A tryptophan near the end of the chain is the most distinctive residue of this site on a bacterial CoA-binding domain-containing protein. The binder is a nanobody. All structures and binding effects here are computed, not measured.

Target: MAILIDETKRVLVQGITGREGRARTKLMREYGTNVVAGVTPGKAGQTVLGVRVFNTPQDAVKAVGSIDISVLFVPADWD

Starting nanobody: DVQLQASGGGSVQAGGSLRLSCVASQNVVSTYLMGWYRQVPGSQRERVALISDDVTYYAGSVEGRFTISRDNAKNSIYLQMNNLKPEDSAVYYCRAGWSNSYWGQGTQVTVSS

In silico complex, binder last:
């Protein structure tokens, strides 16, 4: 699957610590996508593939500045 | 504990509109994944729309007709339902959370042809 977001965009990944979030973050970073922060409620202080994880999008913005694109990988039981 | 109160359901004719509201008892709308589900008796709840921060998702059957939104100051989310069809008839539930989740009691939507 092609990575659609080029390196000029500052990307926030919601749900980054889940299986899909980790897998997609790996692919995005291998493509050169600028993933500047991740968000998973309750997981602040972790890192995923070198990306800092925050509890909320607001906390992420305070720490890393502006976000151009936010993507969401929902927990599996939300399908 | 978070309590969710859904309201705004009712009966309308096909082609009509309704606006659902969900008020949370705590300030969770700005921080958690929120959404609307619906259920017809005898079926599993169906995901209708989700919102987290500024990212939205819609089920294909409602995209272009339904709009989810939030008002952080009122601790609420909404579902604007336009061009309603009989197959939209269901009990609608709001949901909040992430790893743990909370459900409101439902609000009935009935669309007559």
């Amino acid at each position: 699957m092609a990575i659609l977001i080029d390196e000029t965009k500052r990307v926030l990944v919601q749900g980054i610590t889940g299986r899909e979030g980790r897998a997609r973050t790996k692919l995005m970073r291998e493509y050169g996508t600028n993933v500047v922060a991740g968000v998973t409620p309750g997981k602040a202080g972790q890192t995923v593939l070198g990306v800092r994880v925050f509890n909320t999008p607001q906390d992420a913005v305070k720490a890393v500045g502006s976000i151009d694109i936010s993507v969401l990988f929902v927990p599996a039981d939300w399908d | 504990d978070v309590q969710l109160q859904a309201s705004g359901g009712g009966s309308v004719q096909a082609g009509g509109s309704l606006r659902l509201s969900c008020v949370a008892s705590q300030n969770v709308v700005s921080t958690y994944l929120m959404g609307w589900y619906r259920q017809v008796p005898g079926s599993q709840r169906e995901r209708v729309a989700l919102i987290s921060d500024d990212v939205t998702y819609y089920a294909g059957s409602v995209e272009g007709r339904f709009t989810i939104s939030r008002d952080n100051a009122k601790n609420s989310i909404y579902l604007q339902m336009n061009n309603l069809k009989p197959e939209d008839s269901a009990v609608y539930y709001c949901r909040a959370g992430w790893s743990n989740s909370y459900w409101g009691q439902g609000t009935q939507v009935t669309v007559s042809s």

Numbering is sequential along each chain, rather than by an antibody scheme. Each mutant is made from and compared with the incumbent, the best design so far. Residues belong to the binder unless marked as the target's.

## Mutant 1

S30 grazes target Q58, Y32 rests on target P41, and Y57 has no steady partner. What does S30D/Y32H/Y57Q do?

Prediction: The predicted effect is negative. D30 gains a backbone hydrogen bond to target Q58, but H32 loses the proline contact, which may matter more.

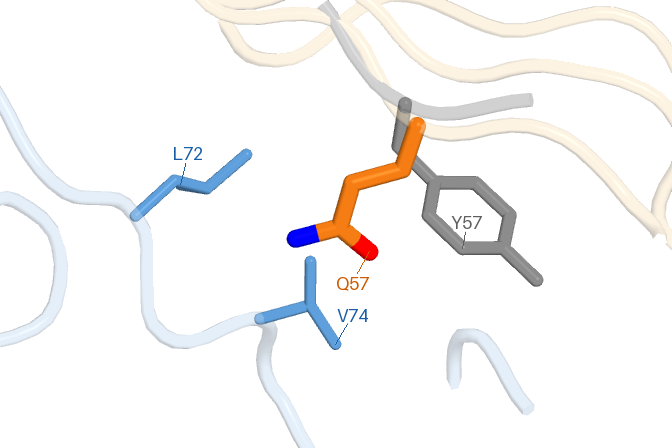
Y57Q beside target L72 and V74, with the old side chain gray, the new orange and target residues blue. These views use one predicted model apiece and draw its polar contacts as dashes; only those that persist from model to model count as bonds in the text.

## Mutant 2

D53 touches target P57, while W98 in CDR3 contacts target Q14, G15, T40, P41, L72, P75 and W78. How does D53S/W98M fare?

Prediction: A large predicted loss, with no reliable placement. Methionine probably cannot replace the broad indole ring, though D53S may contribute.

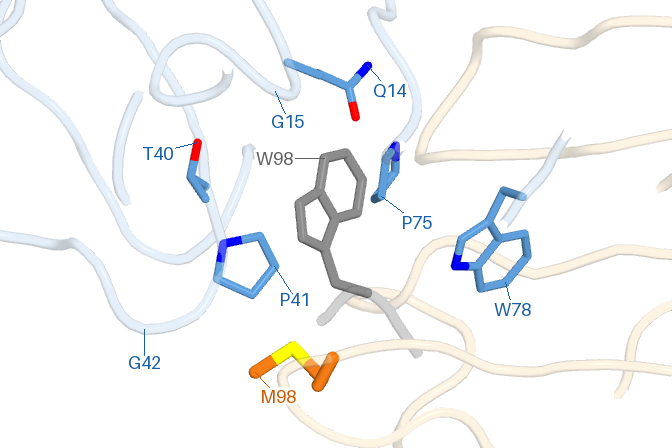
W98M overlaid on the incumbent's pose, near target Q14, P41 and P75.

## Mutant 3

T31 meets target T56, M34 grazes target W78, and L50 lies against target V74 and W78. What follows from T31S/M34Q/L50G?

Prediction: A much weaker binder is expected, and its pose is uncertain. Removing leucine's side chain plausibly leaves a hydrophobic gap.

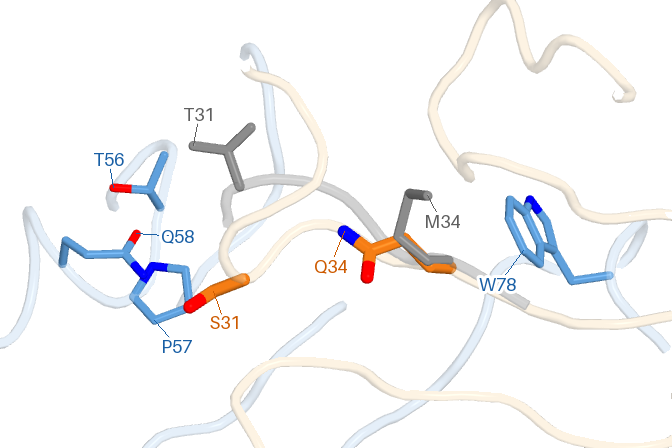
T31S/M34Q overlaid on the incumbent's pose, near target T56 and W78.

## Mutant 4

T31 and D53 touch target T56 and P57, respectively; S52 hydrogen-bonds to target Q14 and touches target L72. What about T31I/S52L/D53S?

Prediction: It comes out behind in the prediction. I31 shifts to target P41, and L52 touches target Q14 without the hydrogen bond. W98 loses that glutamine, suggesting crowding.

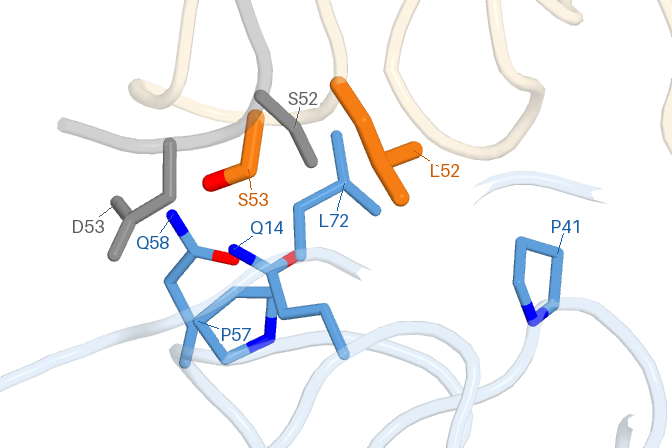
S52L/D53S near target Q14, P57 and L72.

## Mutant 5

Y32 rests on target P41, while A96 and S101 skim target W78. How does Y32M/A96L/S101W compare?

Prediction: It is predicted to be very damaging, leaving no dependable pose. Added bulk may distort CDR3.

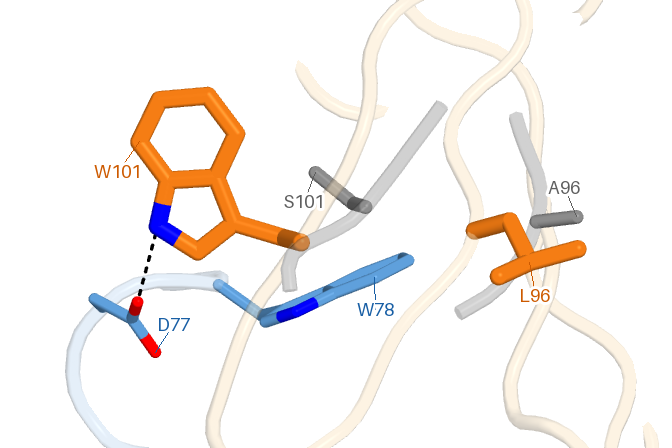
A96L/S101W near target D77 and W78.

## Mutant 6

With Y32 on target P41 and G35 just reaching target W78, what does Y32I/G35F bring?

Prediction: The predicted effect is strongly negative, and the docking is uncertain. Phenylalanine may take space that target W78 needs.

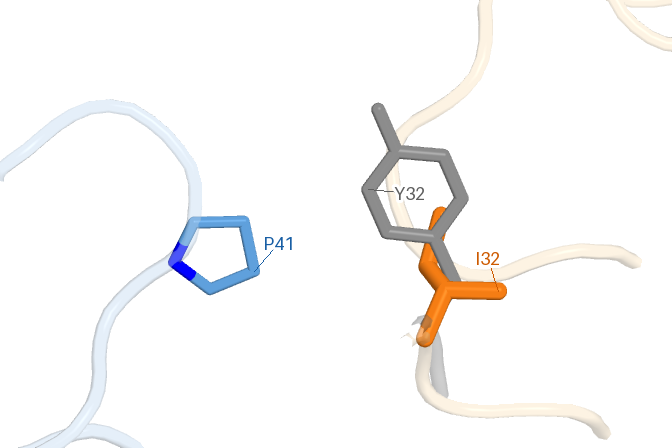
Y32I overlaid on the incumbent's pose, beside target P41.

## Mutant 7

L50 contacts target V74 and W78, and S52 contacts target Q14 and L72. What happens with L50H/S52Y?

Prediction: It is expected to be a weaker binder. Both positions keep their partners, but V55 loses target S70 and W98 its backbone hydrogen bond to target W78. The rings may shift neighboring loops.

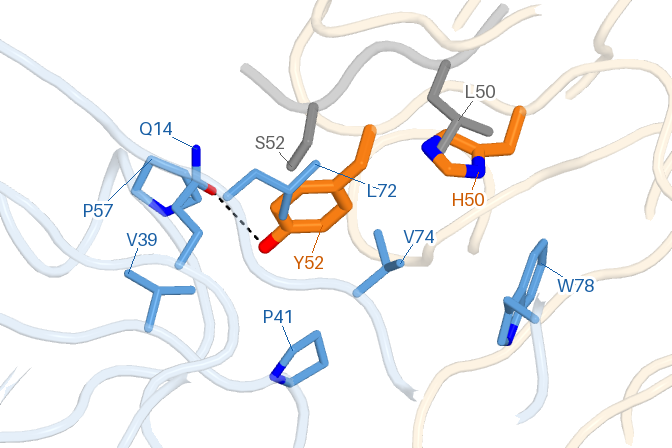
L50H/S52Y near target Q14, L72, V74 and W78.

## Mutant 8

In CDR2, S52 hydrogen-bonds to target Q14, D53 touches target P57, and Y57 lacks a steady partner. Where does S52A/D53Y/Y57Q land?

Prediction: It comes out ahead in the prediction and becomes the incumbent. A52 bonds to target Q14 through its backbone, Y53 spreads over target L12, P57 and S70, and D54 hydrogen-bonds to that serine. An aromatic ring probably suits this largely nonpolar patch better than a carboxylate, though no substitution is isolated.

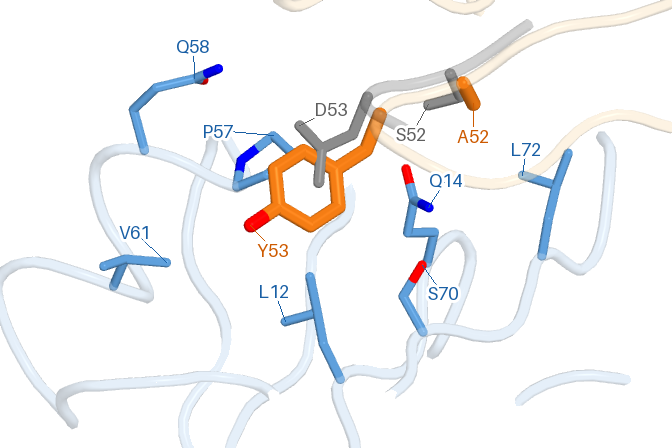
S52A/D53Y near target L12, Q14, P57 and S70.

## Mutant 9

R95 makes a salt bridge with target D77, hydrogen-bonds to its backbone and lies against target W78, which G97 grazes. What does R95P/G97F do?

Prediction: A large predicted loss, without a trustworthy pose. Proline removes the charge pairing, and both substitutions may constrain CDR3.

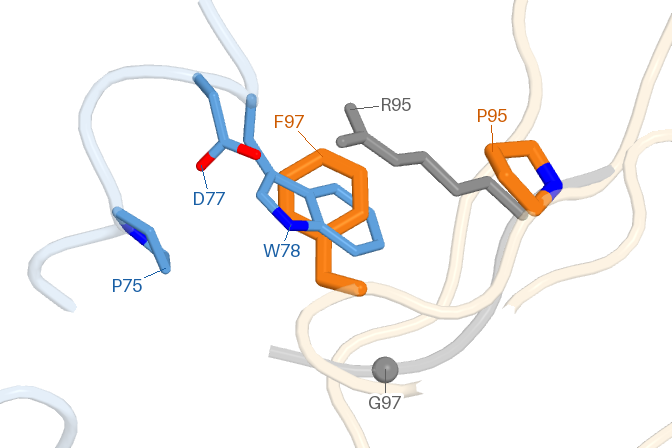
R95P/G97F overlaid on the incumbent's pose, near target P75, D77 and W78.

## Mutant 10

G35 skims target W78, while R95 engages target D77 and W78. How does G35I/R95F fare?

Prediction: It falls far behind in the prediction. F95 keeps the tryptophan contact but loses the aspartate, and Y37 loses target W78. Hydrophobic contact apparently cannot replace arginine's polar bonds, and I35 may add crowding.

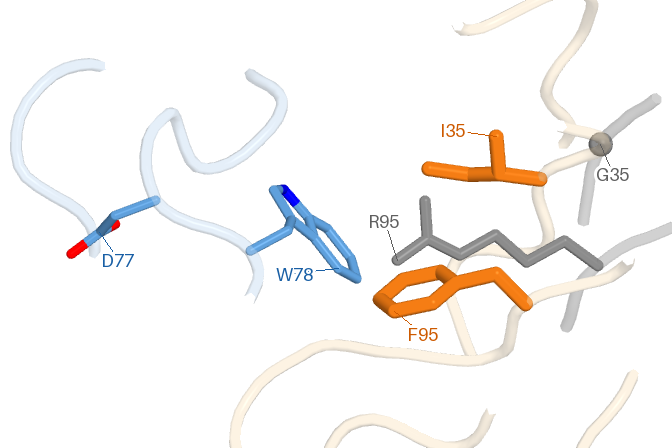
G35I/R95F beside target D77 and W78.

## Mutant 11

L33 touches target V74 and W78, Y53 covers target L12, P57 and S70, and G97 grazes target W78. What about L33Y/Y53L/G97L?

Prediction: The predicted effect is strongly negative, and no convincing complex emerges. Larger residues at 33 and 97 may obstruct target W78.

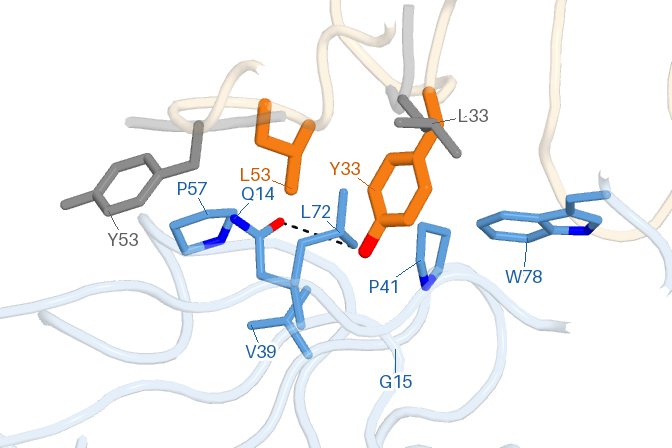
L33Y/Y53L near target Q14, P57, L72 and W78.

## Mutant 12

Q57 brushes target L72, and R95 holds target D77 and W78. What follows from Q57F/R95V?

Prediction: A much weaker binder is expected. F57 finds no steady partner and V95 retains only target W78. The missing salt bridge probably outweighs Y37's new hydrogen bond to target D79.

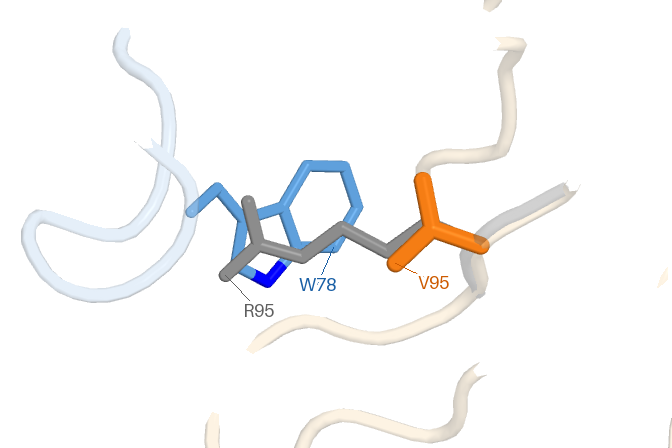
R95V beside target W78, with the incumbent overlaid on the new pose.

## Mutant 13

S30 now makes a backbone hydrogen bond to target Q58, and Y32 has no steady contact. How does S30D/Y32H compare?

Prediction: A predicted gain, and a new incumbent. D30 keeps the bond, H32 reaches target P41, and D54 adds a bond to the backbone of target S70. Both substitutions appear in mutant 1, so their value seems to depend on the remodeled CDR2.

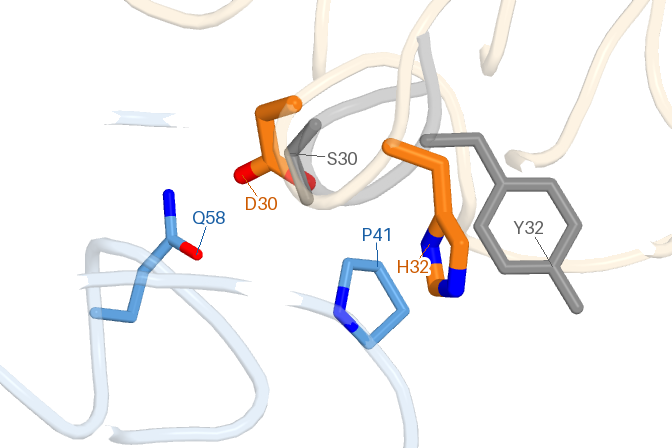
S30D/Y32H beside target P41 and Q58.

## Mutant 14

D30 bonds to target Q58, and L33 sits against target P75 and W78. What does D30I/L33W bring?

Prediction: It is predicted to be very damaging. W33 reaches more of the target and hydrogen-bonds to target Q14, but position 30's bond and R95's salt bridge disappear. The large ring may displace more valuable contacts.

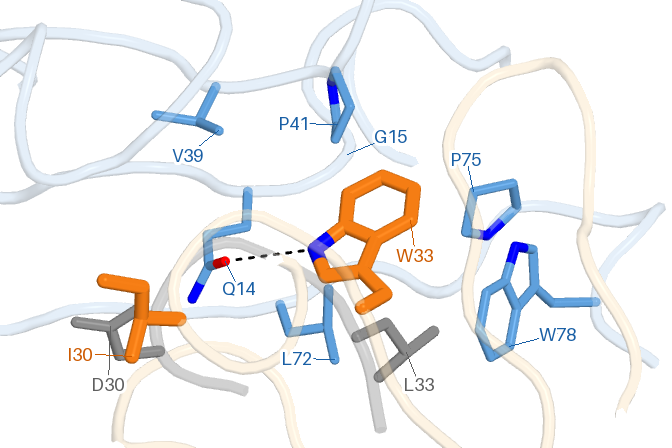
D30I/L33W near target Q14, P41, P75 and W78.

## Mutant 15

D30 bonds to target Q58, Y53 covers target L12 and P57, and R95 pairs with target D77. Where does D30N/Y53R/R95L land?

Prediction: Far behind in the prediction, with its placement unresolved. Removing a paired charge and adding one at a nonpolar patch are both plausible causes.

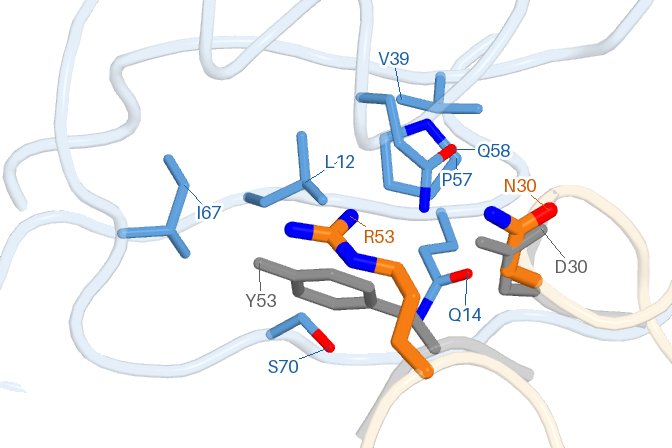
D30N/Y53R overlaid on the incumbent's pose, near target L12, P57 and Q58.

## Mutant 16

T31 touches target T56, and Q57 brushes target L72 and V74. What happens with T31L/Q57H?

Prediction: The pair is predicted to be advantageous and is carried forward. Neither new residue makes a firm contact, but V29 gains target P41, and H32 hydrogen-bonds to target Q14 and touches target P57. CDR1 may settle better, despite losing D30's bond.

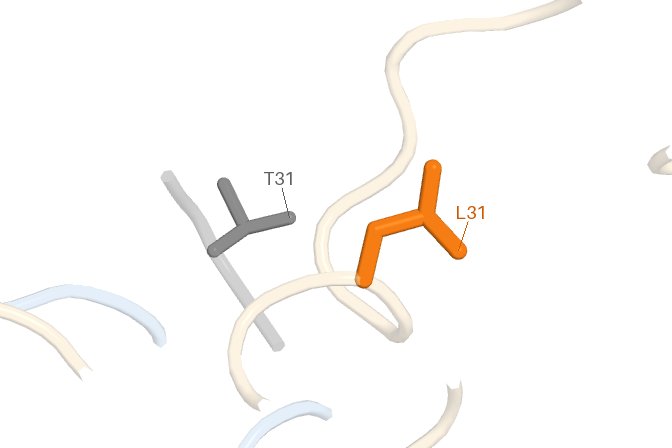
T31L with the incumbent overlaid on the new pose and no target residue close enough to draw.

## Mutant 17

V29 contacts target P41 and T56, L33 contacts target V74, P75 and W78, and S101 grazes target D77. How does V29N/L33R/S101T fare?

Prediction: A large predicted loss. N29 disengages, R33 loses target V74, and H32 loses target Q14 and P57. Polar replacements probably suit these hydrophobic contacts poorly.

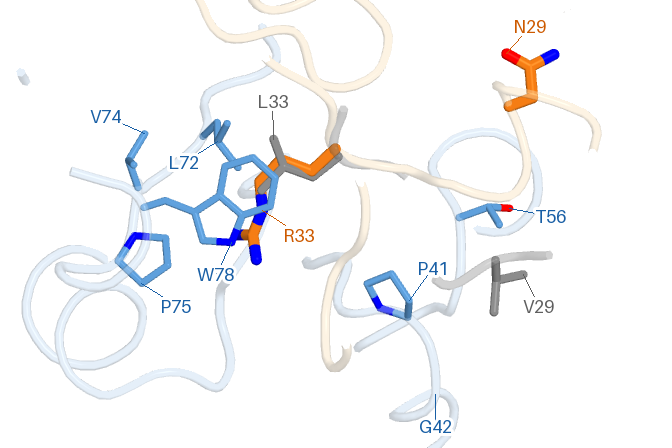
V29N/L33R near target P41, T56, V74 and W78.

## Mutant 18

L50 lies against target V74 and W78, D54 bonds to target S70, and R95 pairs with target D77. What does L50R/D54Q/R95K do?

Prediction: It is expected to be a much weaker binder. R50 and K95 preserve their positions' contacts, but Q54 disengages, and H32 and A52 lose their bonds to target Q14. Those losses, or burying R50's charge, may be responsible.

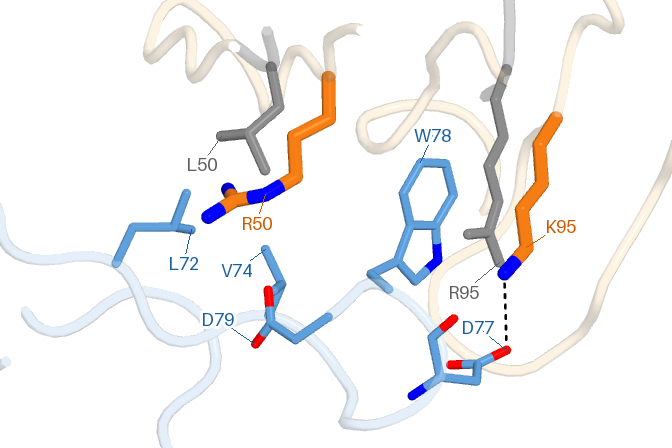
L50R/R95K near target V74, D77 and W78.

## Mutant 19

G35 skims target W78, to which G97 now makes a backbone hydrogen bond. What follows from G35T/G97Y?

Prediction: The predicted effect is strongly negative, with no reliable pose. One or both glycines probably leave necessary room for the tryptophan.

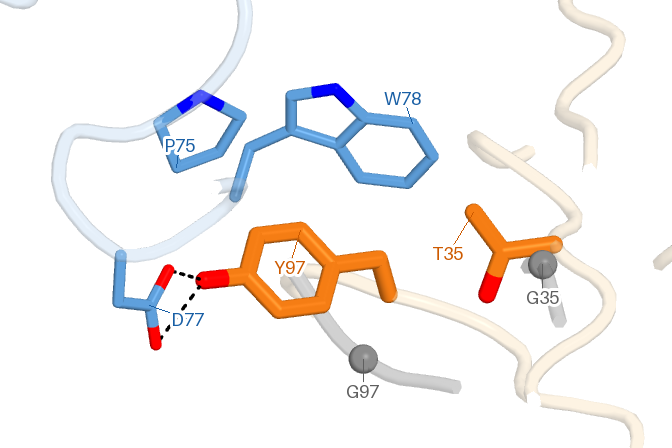
G35T/G97Y near target P75, D77 and W78.

## What the target wants

The best design is mutant 16, carrying S30D/T31L/Y32H/S52A/D53Y/Y57H. It comes out far ahead of the start in the prediction, with a confidently modeled interface.

Final nanobody: DVQLQASGGGSVQAGGSLRLSCVASQNVVDLHLMGWYRQVPGSQRERVALIAYDVTHYAGSVEGRFTISRDNAKNSIYLQMNNLKPEDSAVYYCRAGWSNSYWGQGTQVTVSS

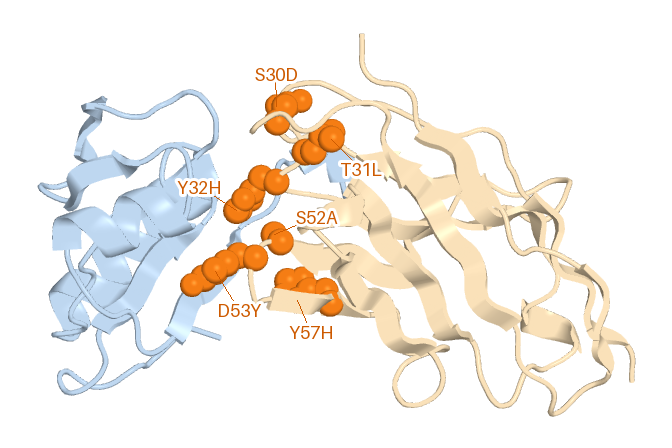
The final complex, with the target pale blue, the binder pale orange and side chains that differ from the start as orange spheres.

The predictions favor a snug pocket for target W78: leucines at 33 and 50, glycines at 35 and 97, and framework Y37 and R47 bonding to its backbone. Positive charges flank it, R95 pairing with target D77 and R47 with target D79.

They also favor broad aromatics, with W98 over target P41, L72 and P75, and Y53 over target L12 and P57. A small residue at 52 and histidine at 32 supply hydrogen bonds to target Q14, D54 bonds to target S70, and V29 and V55 add nonpolar contact.

They disfavor bulk at 33, 35, 52 and 97, charge on the hydrophobic contacts, and neutral residues at 95. Because every mutant combines substitutions, these single-position preferences remain inferences.